The binder covers a largely helical surface of a lipase helper protein from Limnohabitans sp. 2KL-1, where acidic and basic side chains lie among leucines and exposed aromatic rings. The binder is a nanobody of 118 residues, and both chains are numbered sequentially, without an antibody numbering scheme.

Target sequence: MSALQANLPAQVKAELDAPRQVLLLQHKVEQLREQGASDDEIYRLRAQTVNPEAAARLAELDREEAAWKNRIAQYQVARQQILQSGDSAAQQQAALQQLQMRQFSAQERPRLTAYEGP

Starting nanobody: EVQLQASGGGLVQPGGSLRLSCAASGILLLFPFMSWYRQAPGKQREVVATIDRDGKTYYQDSVEGRFTISRDMAKNTVYLQMNSLKPEDTAVYFCNASRGFSTGTDYWGQGTQVTVSS

All structures here are computed, and each verdict comes from a prediction of the interface, not from a measured affinity.

In the starting model, the nanobody's CDR1 loop lies against target residues including Val22, Leu23, Leu58 and Trp68. CDR2 meets the target's Asp62, Glu65, Lys69, Ala114 and Tyr115, while CDR3 reaches Glu64, Trp68, Glu108 and Arg111. Mutations are always in the nanobody, and each variant is made from, and compared with, the best design so far.

D106R, in CDR3, is predicted to impair binding. The original aspartate forms a salt bridge with the target's Arg111, and the variant cannot be docked with confidence. Reversing the charge probably turns an attraction into a repulsion, so Asp106 stays.

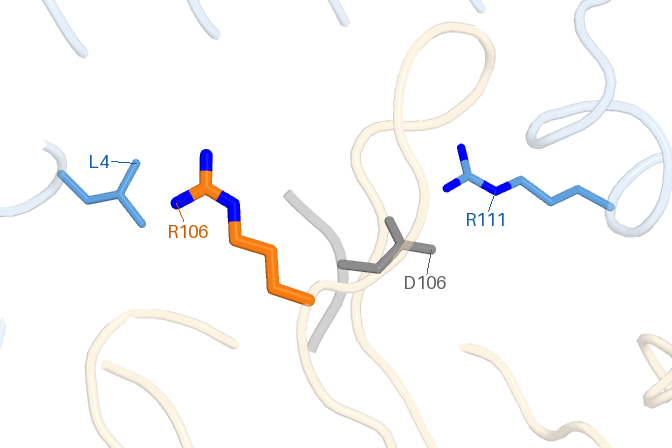
D106R laid onto the earlier pose near target Leu4 and Arg111, with the old side chain gray, the new one orange and target residues blue. Throughout, dashed lines are the polar contacts of just the one model drawn; the description keeps to bonds found in a majority of the models.

R53I, in CDR2, also weakens predicted binding. Arg53 makes salt bridges with the target's Asp62 and Glu65, although it sits near the like charge of target Arg46. Isoleucine can pair with neither acid, which may be why no reliable pose emerges. The mutation is dropped.

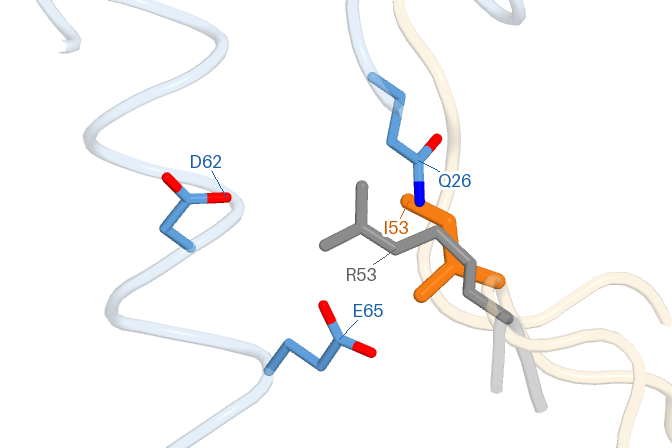
R53I with target Gln26, Asp62 and Glu65.

D54S, one position along, is predicted to improve binding. Asp54 forms a salt bridge with the target's Lys69, whereas serine makes no lasting contact, and binder Leu29 also loses its packing on target Val22. These losses do not explain a gain. Possibly the second acid is unnecessary, since binder Asp52 already pairs with Lys69, and unwelcome near an acidic helix. This variant becomes the best design so far.

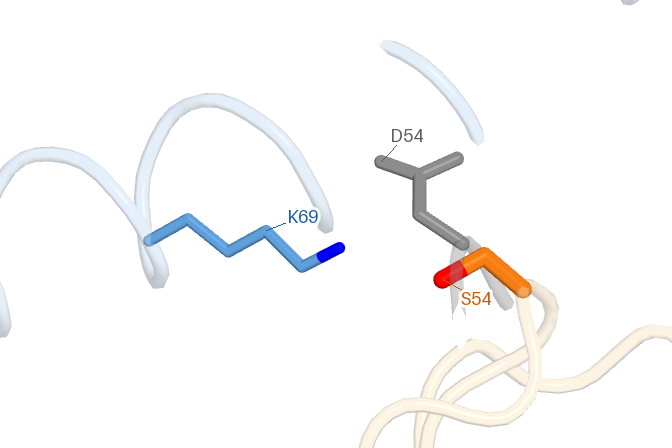
D54S with target Lys69.

P32Y+G100D is predicted to impair binding severely and is discarded. Pro32 in CDR1 rests on the target's Glu65, and the backbone of Gly100 in CDR3 hydrogen-bonds to target Arg111. The variant has no dependable pose. Both mutations enlarge small residues at the interface, and one adds an acid near target Glu64, so either could be responsible.

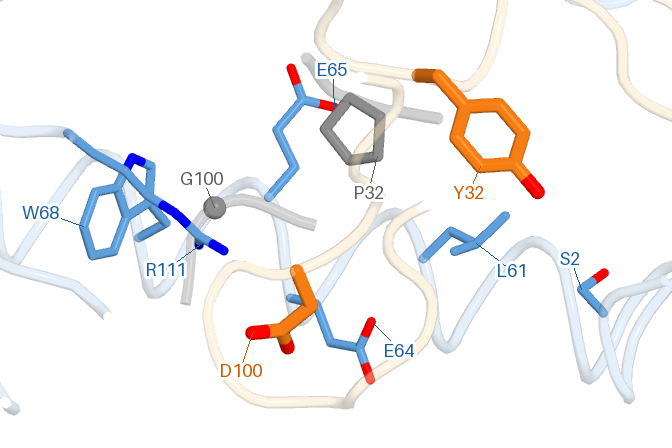
P32Y+G100D laid onto the earlier pose, with target residues including Glu64, Glu65, Trp68 and Arg111.

Y59D leaves predicted binding about the same. This CDR2 position hydrogen-bonds to the target's Ala114 from backbone to backbone, and aspartate keeps that bond, though binder Ser102 loses its packing on target Gln107. A main-chain contact can survive a very different side chain, which likely explains the tolerance. With nothing gained, Tyr59 remains.

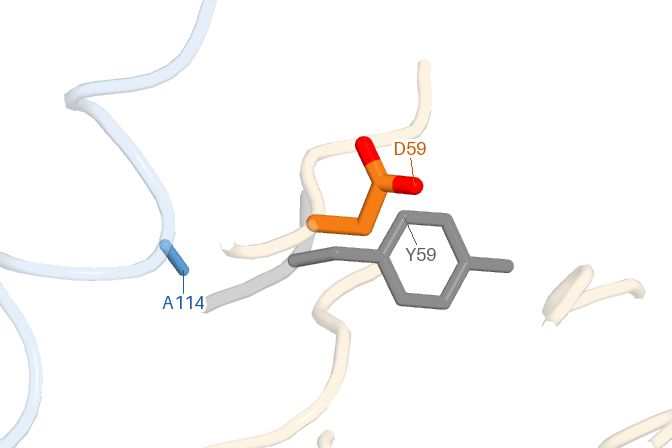
Y59D with target Ala114.

S102T, in CDR3, makes no appreciable difference to predicted binding and is not kept. Serine hydrogen-bonds to the target's Ser105, lies against Gln107 and Glu108, and bonds to Glu108 through its backbone. Threonine only grazes Arg111. That so much can be lost at no evident cost suggests that serine's hold on this target loop is modest.

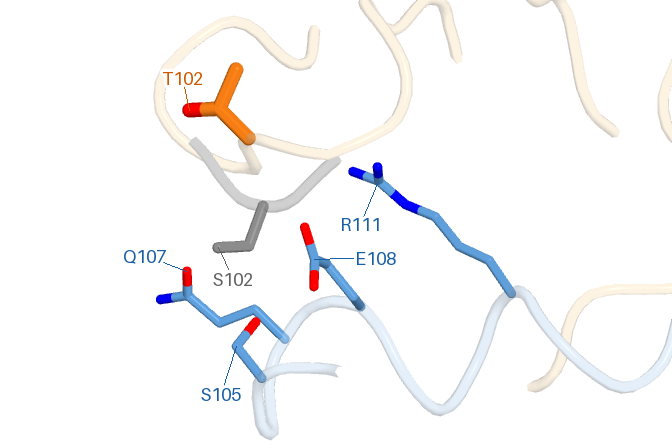
S102T with target Ser105, Gln107, Glu108 and Arg111.

For R53W+D106S, the prediction is a large loss of binding. The pair removes the bridges from Arg53 to target Asp62 and Glu65 and from Asp106 to target Arg111, and the nanobody finds no convincing position. The effects cannot be separated, but the result agrees with the earlier single mutations at both sites. Neither change is retained.

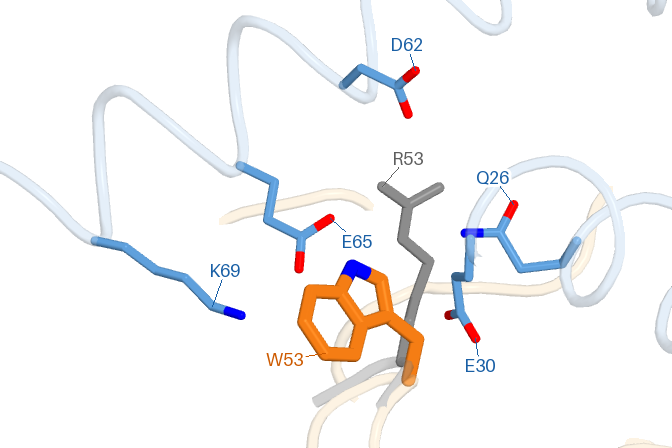
R53W from the double mutant, laid onto the earlier pose, with target residues including Asp62, Glu65 and Lys69.

Y58K, in CDR2, is predicted to impair binding and is set aside. Lysine still lies on the target's Ala114 and Tyr115, as tyrosine does, and binder Pro32 even gains contact with target Leu61. The difference may lie in the quality of the packing: a flat, rigid ring should cover this patch better than a flexible, charged chain.

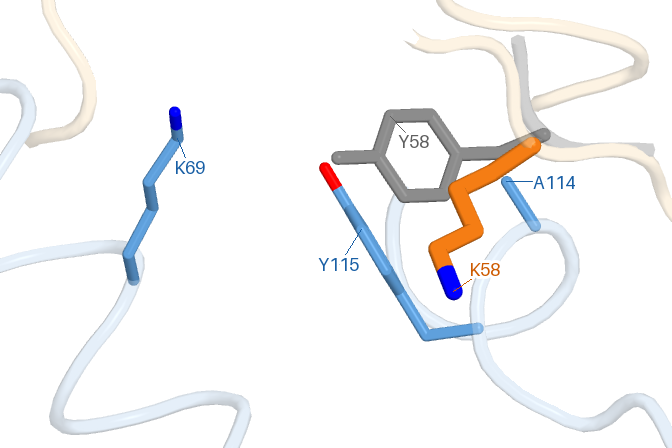
Y58K with target Lys69, Ala114 and Tyr115.

With G26P+I27A in CDR1, predicted binding is essentially unchanged. Neither original residue touches the target consistently, and Pro26 does not either, but Ala27 meets target Val22 as the pose shifts. Binder Leu29 gains target Val22 and Gln26, and Pro32 trades Glu65 for Leu61, while Leu30 loses Val22 and Phe33 loses Lys69. Gains and losses appear to cancel, and the pair is not adopted.

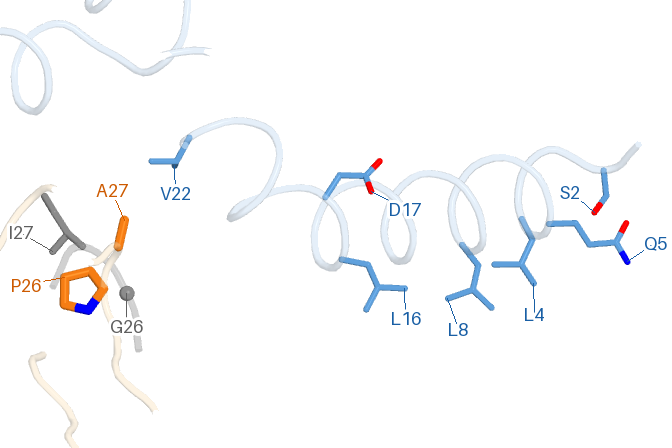
G26P+I27A with target residues including Leu16, Asp17 and Val22.

F101P+Y107L, in CDR3, is predicted to improve binding. Phe101 packs against the target's Glu64, Trp68 and Glu108, with a backbone hydrogen bond to Arg111; proline keeps only Glu64 and Trp68. Position 107 makes no persistent contact before or after, and binder Leu30 loses target Val22. The contacts do not account for the gain. Proline may stiffen the loop in a useful shape, but Leu107 could equally matter, and both pass into the best design so far.

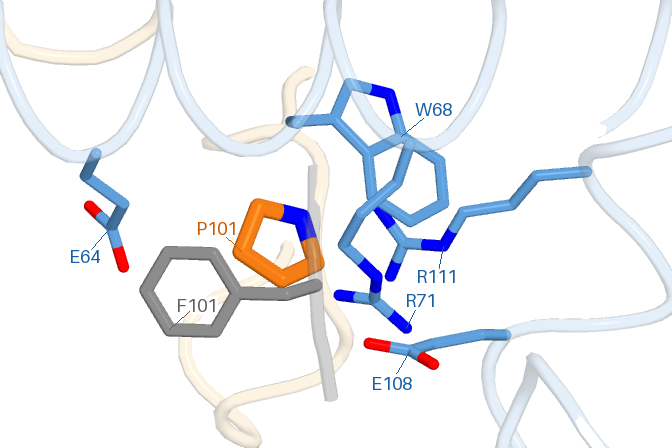
F101P from the double mutant, with target Glu64, Trp68, Arg71, Glu108 and Arg111.

R53K sharply impairs predicted binding. At this stage Arg53 lies against the target's Gln26 and bridges to Glu65, and with lysine the pose becomes uncertain. Positive charge alone is evidently insufficient. Since isoleucine also fares badly, the site probably depends on arginine's reach and its flat guanidinium group, which donates several hydrogen bonds. Arg53 is kept.

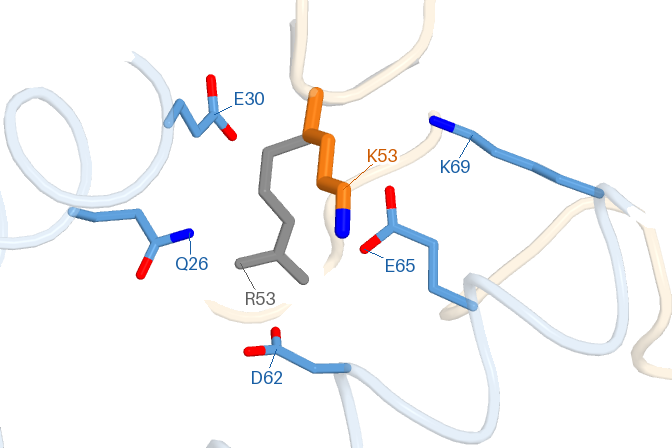
R53K laid onto the earlier pose, with target residues including Gln26, Asp62 and Glu65.

F33V+Y58M is predicted to bind far less well and is abandoned. Phe33 in CDR1 spans the target's Glu65, Trp68 and Lys69, and Tyr58 covers Ala114 and Tyr115. Without these two rings, no trustworthy pose is found. Valine is probably too short for the first patch and methionine may fit the second poorly, though their shares of the loss are unknown.

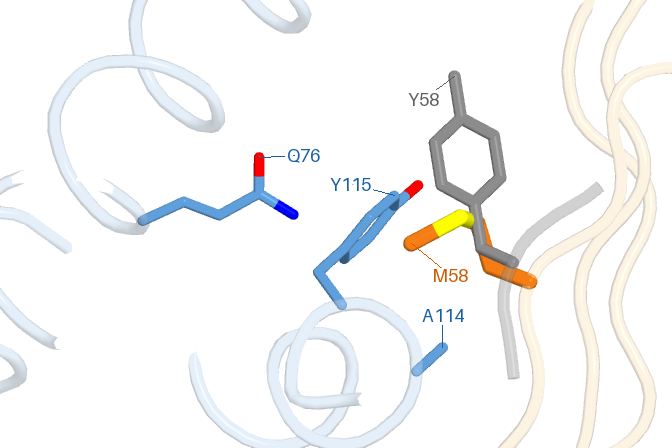
Y58M from the double mutant, with target Gln76, Ala114 and Tyr115.

A large drop in predicted binding follows P101F+S102I. The restored phenylalanine contacts target Glu64 and Trp68, just as proline does. Isoleucine gives up serine's backbone bond to target Glu108 and merely brushes Glu64 and Arg111, while binder Arg99 stops packing on Glu64. A bulky hydrophobe may suit this polar spot badly, or the loop may need its proline. Both mutations are rejected.

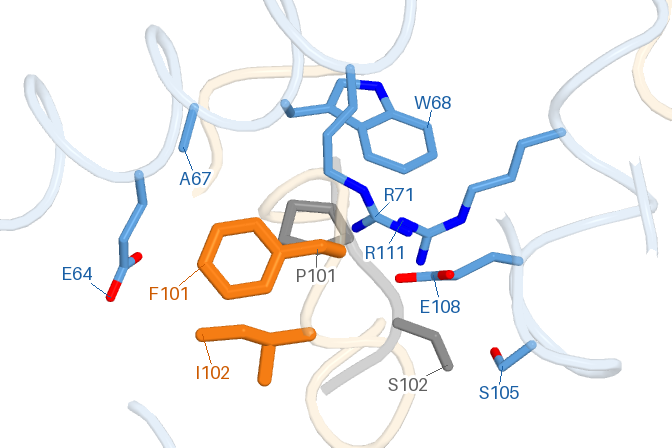
P101F+S102I with target residues including Glu64, Trp68, Glu108 and Arg111.

S102D is predicted to improve binding. Aspartate preserves the backbone hydrogen bond to the target's Glu108 and adds packing against Gln107 and Glu108. An acid beside a glutamate looks unpromising, and no salt bridge appears, so the benefit may come from a short, unbranched polar side chain seating well against this loop. Asp102 joins the best design so far.

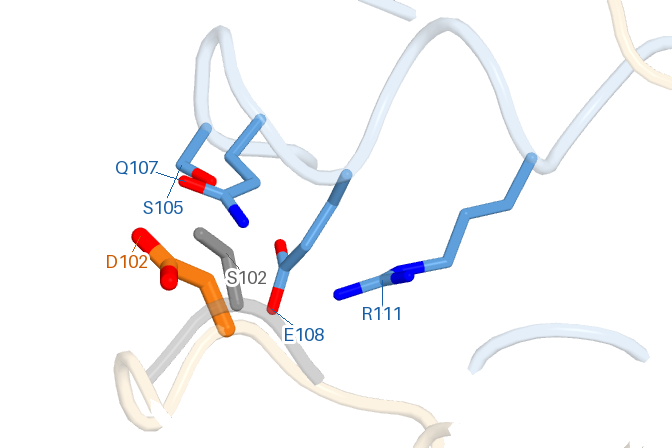
S102D with target Ser105, Gln107, Glu108 and Arg111.

L28I+T105E has no clear effect on predicted binding. Neither position 28 in CDR1 nor position 105 in CDR3 holds a steady contact in either form. Elsewhere, framework Val47 gains a backbone bond to target Pro110 but loses packing on Thr113, Arg53 bridges to target Asp62, and Leu29 leaves target Leu58. These exchanges seem to balance, and the pair is not carried forward.

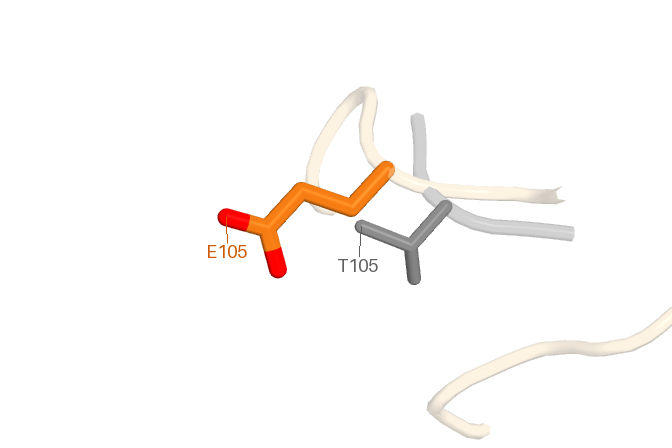
T105E from the double mutant, with no target residue close enough to be drawn.

G100S+T105E is predicted to impair binding greatly. Ser100 loses glycine's backbone bond to target Arg111 and only skims Glu64. New salt bridges form from Glu105 to target Arg57, Arg53 to target Asp62 and Arg99 to target Glu60. However, binder Arg99 and Pro101 stop packing on Glu64, Phe33 leaves Lys69, and Asp52 nears the like charge of Glu65. The added bridges apparently cannot make up for this, and the variant is discarded.

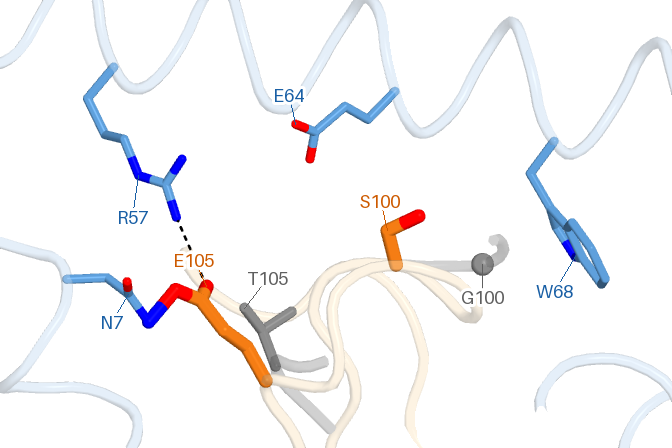
G100S+T105E with target Asn7, Arg57, Glu64 and Trp68.

T105E alone also causes a large fall in predicted binding, so the preceding loss need not come from Ser100. Like threonine, the glutamate has no stable target partner. Binder Ile27 gains target Lys13 and Arg53 gains Leu61, but Leu29 loses Gln26 and Leu58, Arg99 loses its packing on Glu64, and Asp52 again approaches Glu65. The effect seems indirect and dependent on context, and the contacts do not show why it vanishes alongside L28I. Thr105 stays.

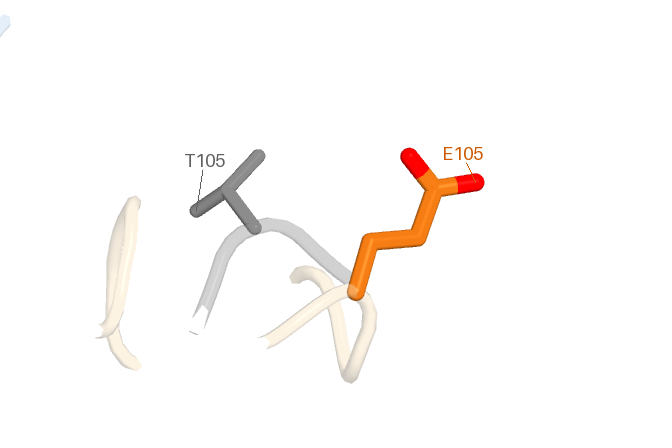
T105E, with no target residue near enough to be shown.

S98R+G100L, in CDR3, leaves predicted binding roughly level. Ser98 hardly reaches target Arg111, whereas arginine packs on Trp68 and Arg111, at the price of adjacent positive charges. Leu100 exchanges glycine's bond to Arg111 for packing on Glu64 and Glu65. The pose moves: binder Pro32 and Arg53 gain target Leu61, Leu29 loses Gln26, Asp52 nears Glu65, and Arg99 loses both its packing and its bridge with Glu64. New packing seems to offset poorer charge pairing, and the pair is not kept.

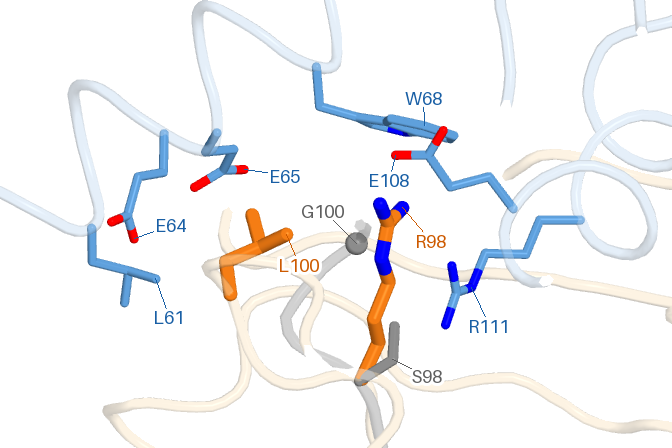
S98R+G100L, with the old binder laid onto the new pose and target residues including Glu64, Glu65, Trp68 and Arg111.

The best design overall carries D54S+F101P+S102D+Y107L. It is predicted to bind far better than the starting nanobody, although confidence in its modelled interface is only moderate.

Final nanobody: EVQLQASGGGLVQPGGSLRLSCAASGILLLFPFMSWYRQAPGKQREVVATIDRSGKTYYQDSVEGRFTISRDMAKNTVYLQMNSLKPEDTAVYFCNASRGPDTGTDLWGQGTQVTVSS

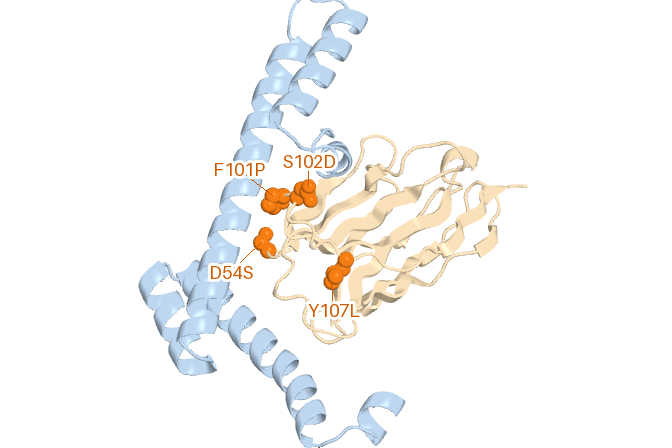
The final complex, with the target pale blue, the nanobody pale orange and the side chains that differ from the start as orange spheres.

Against this target, the predictions favor specific charge pairs supported by aromatic packing. Binder position 53 wants arginine facing target Glu65, and position 106 an acid facing Arg111. Asp52 and Arg99, never mutated, pair with target Lys69 and Glu64. Tyr58 suits the Ala114 and Tyr115 patch, and Phe33 probably plays a similar part at Trp68, while Leu29 and Leu30 cover the target's Val22, Leu58 and Leu61. Position 59 contributes backbone and tolerates a different side chain.

The predictions also favor serine over aspartate at 54, proline at 101 together with leucine at 107, and aspartate at 102. Glycine is the cautious choice at 100, though leucine is tolerated alongside Arg98. They argue against replacing Arg53, even with lysine, reversing the charge at 106, putting lysine at 58, stripping both aromatic rings, or adding glutamate at 105 on its own.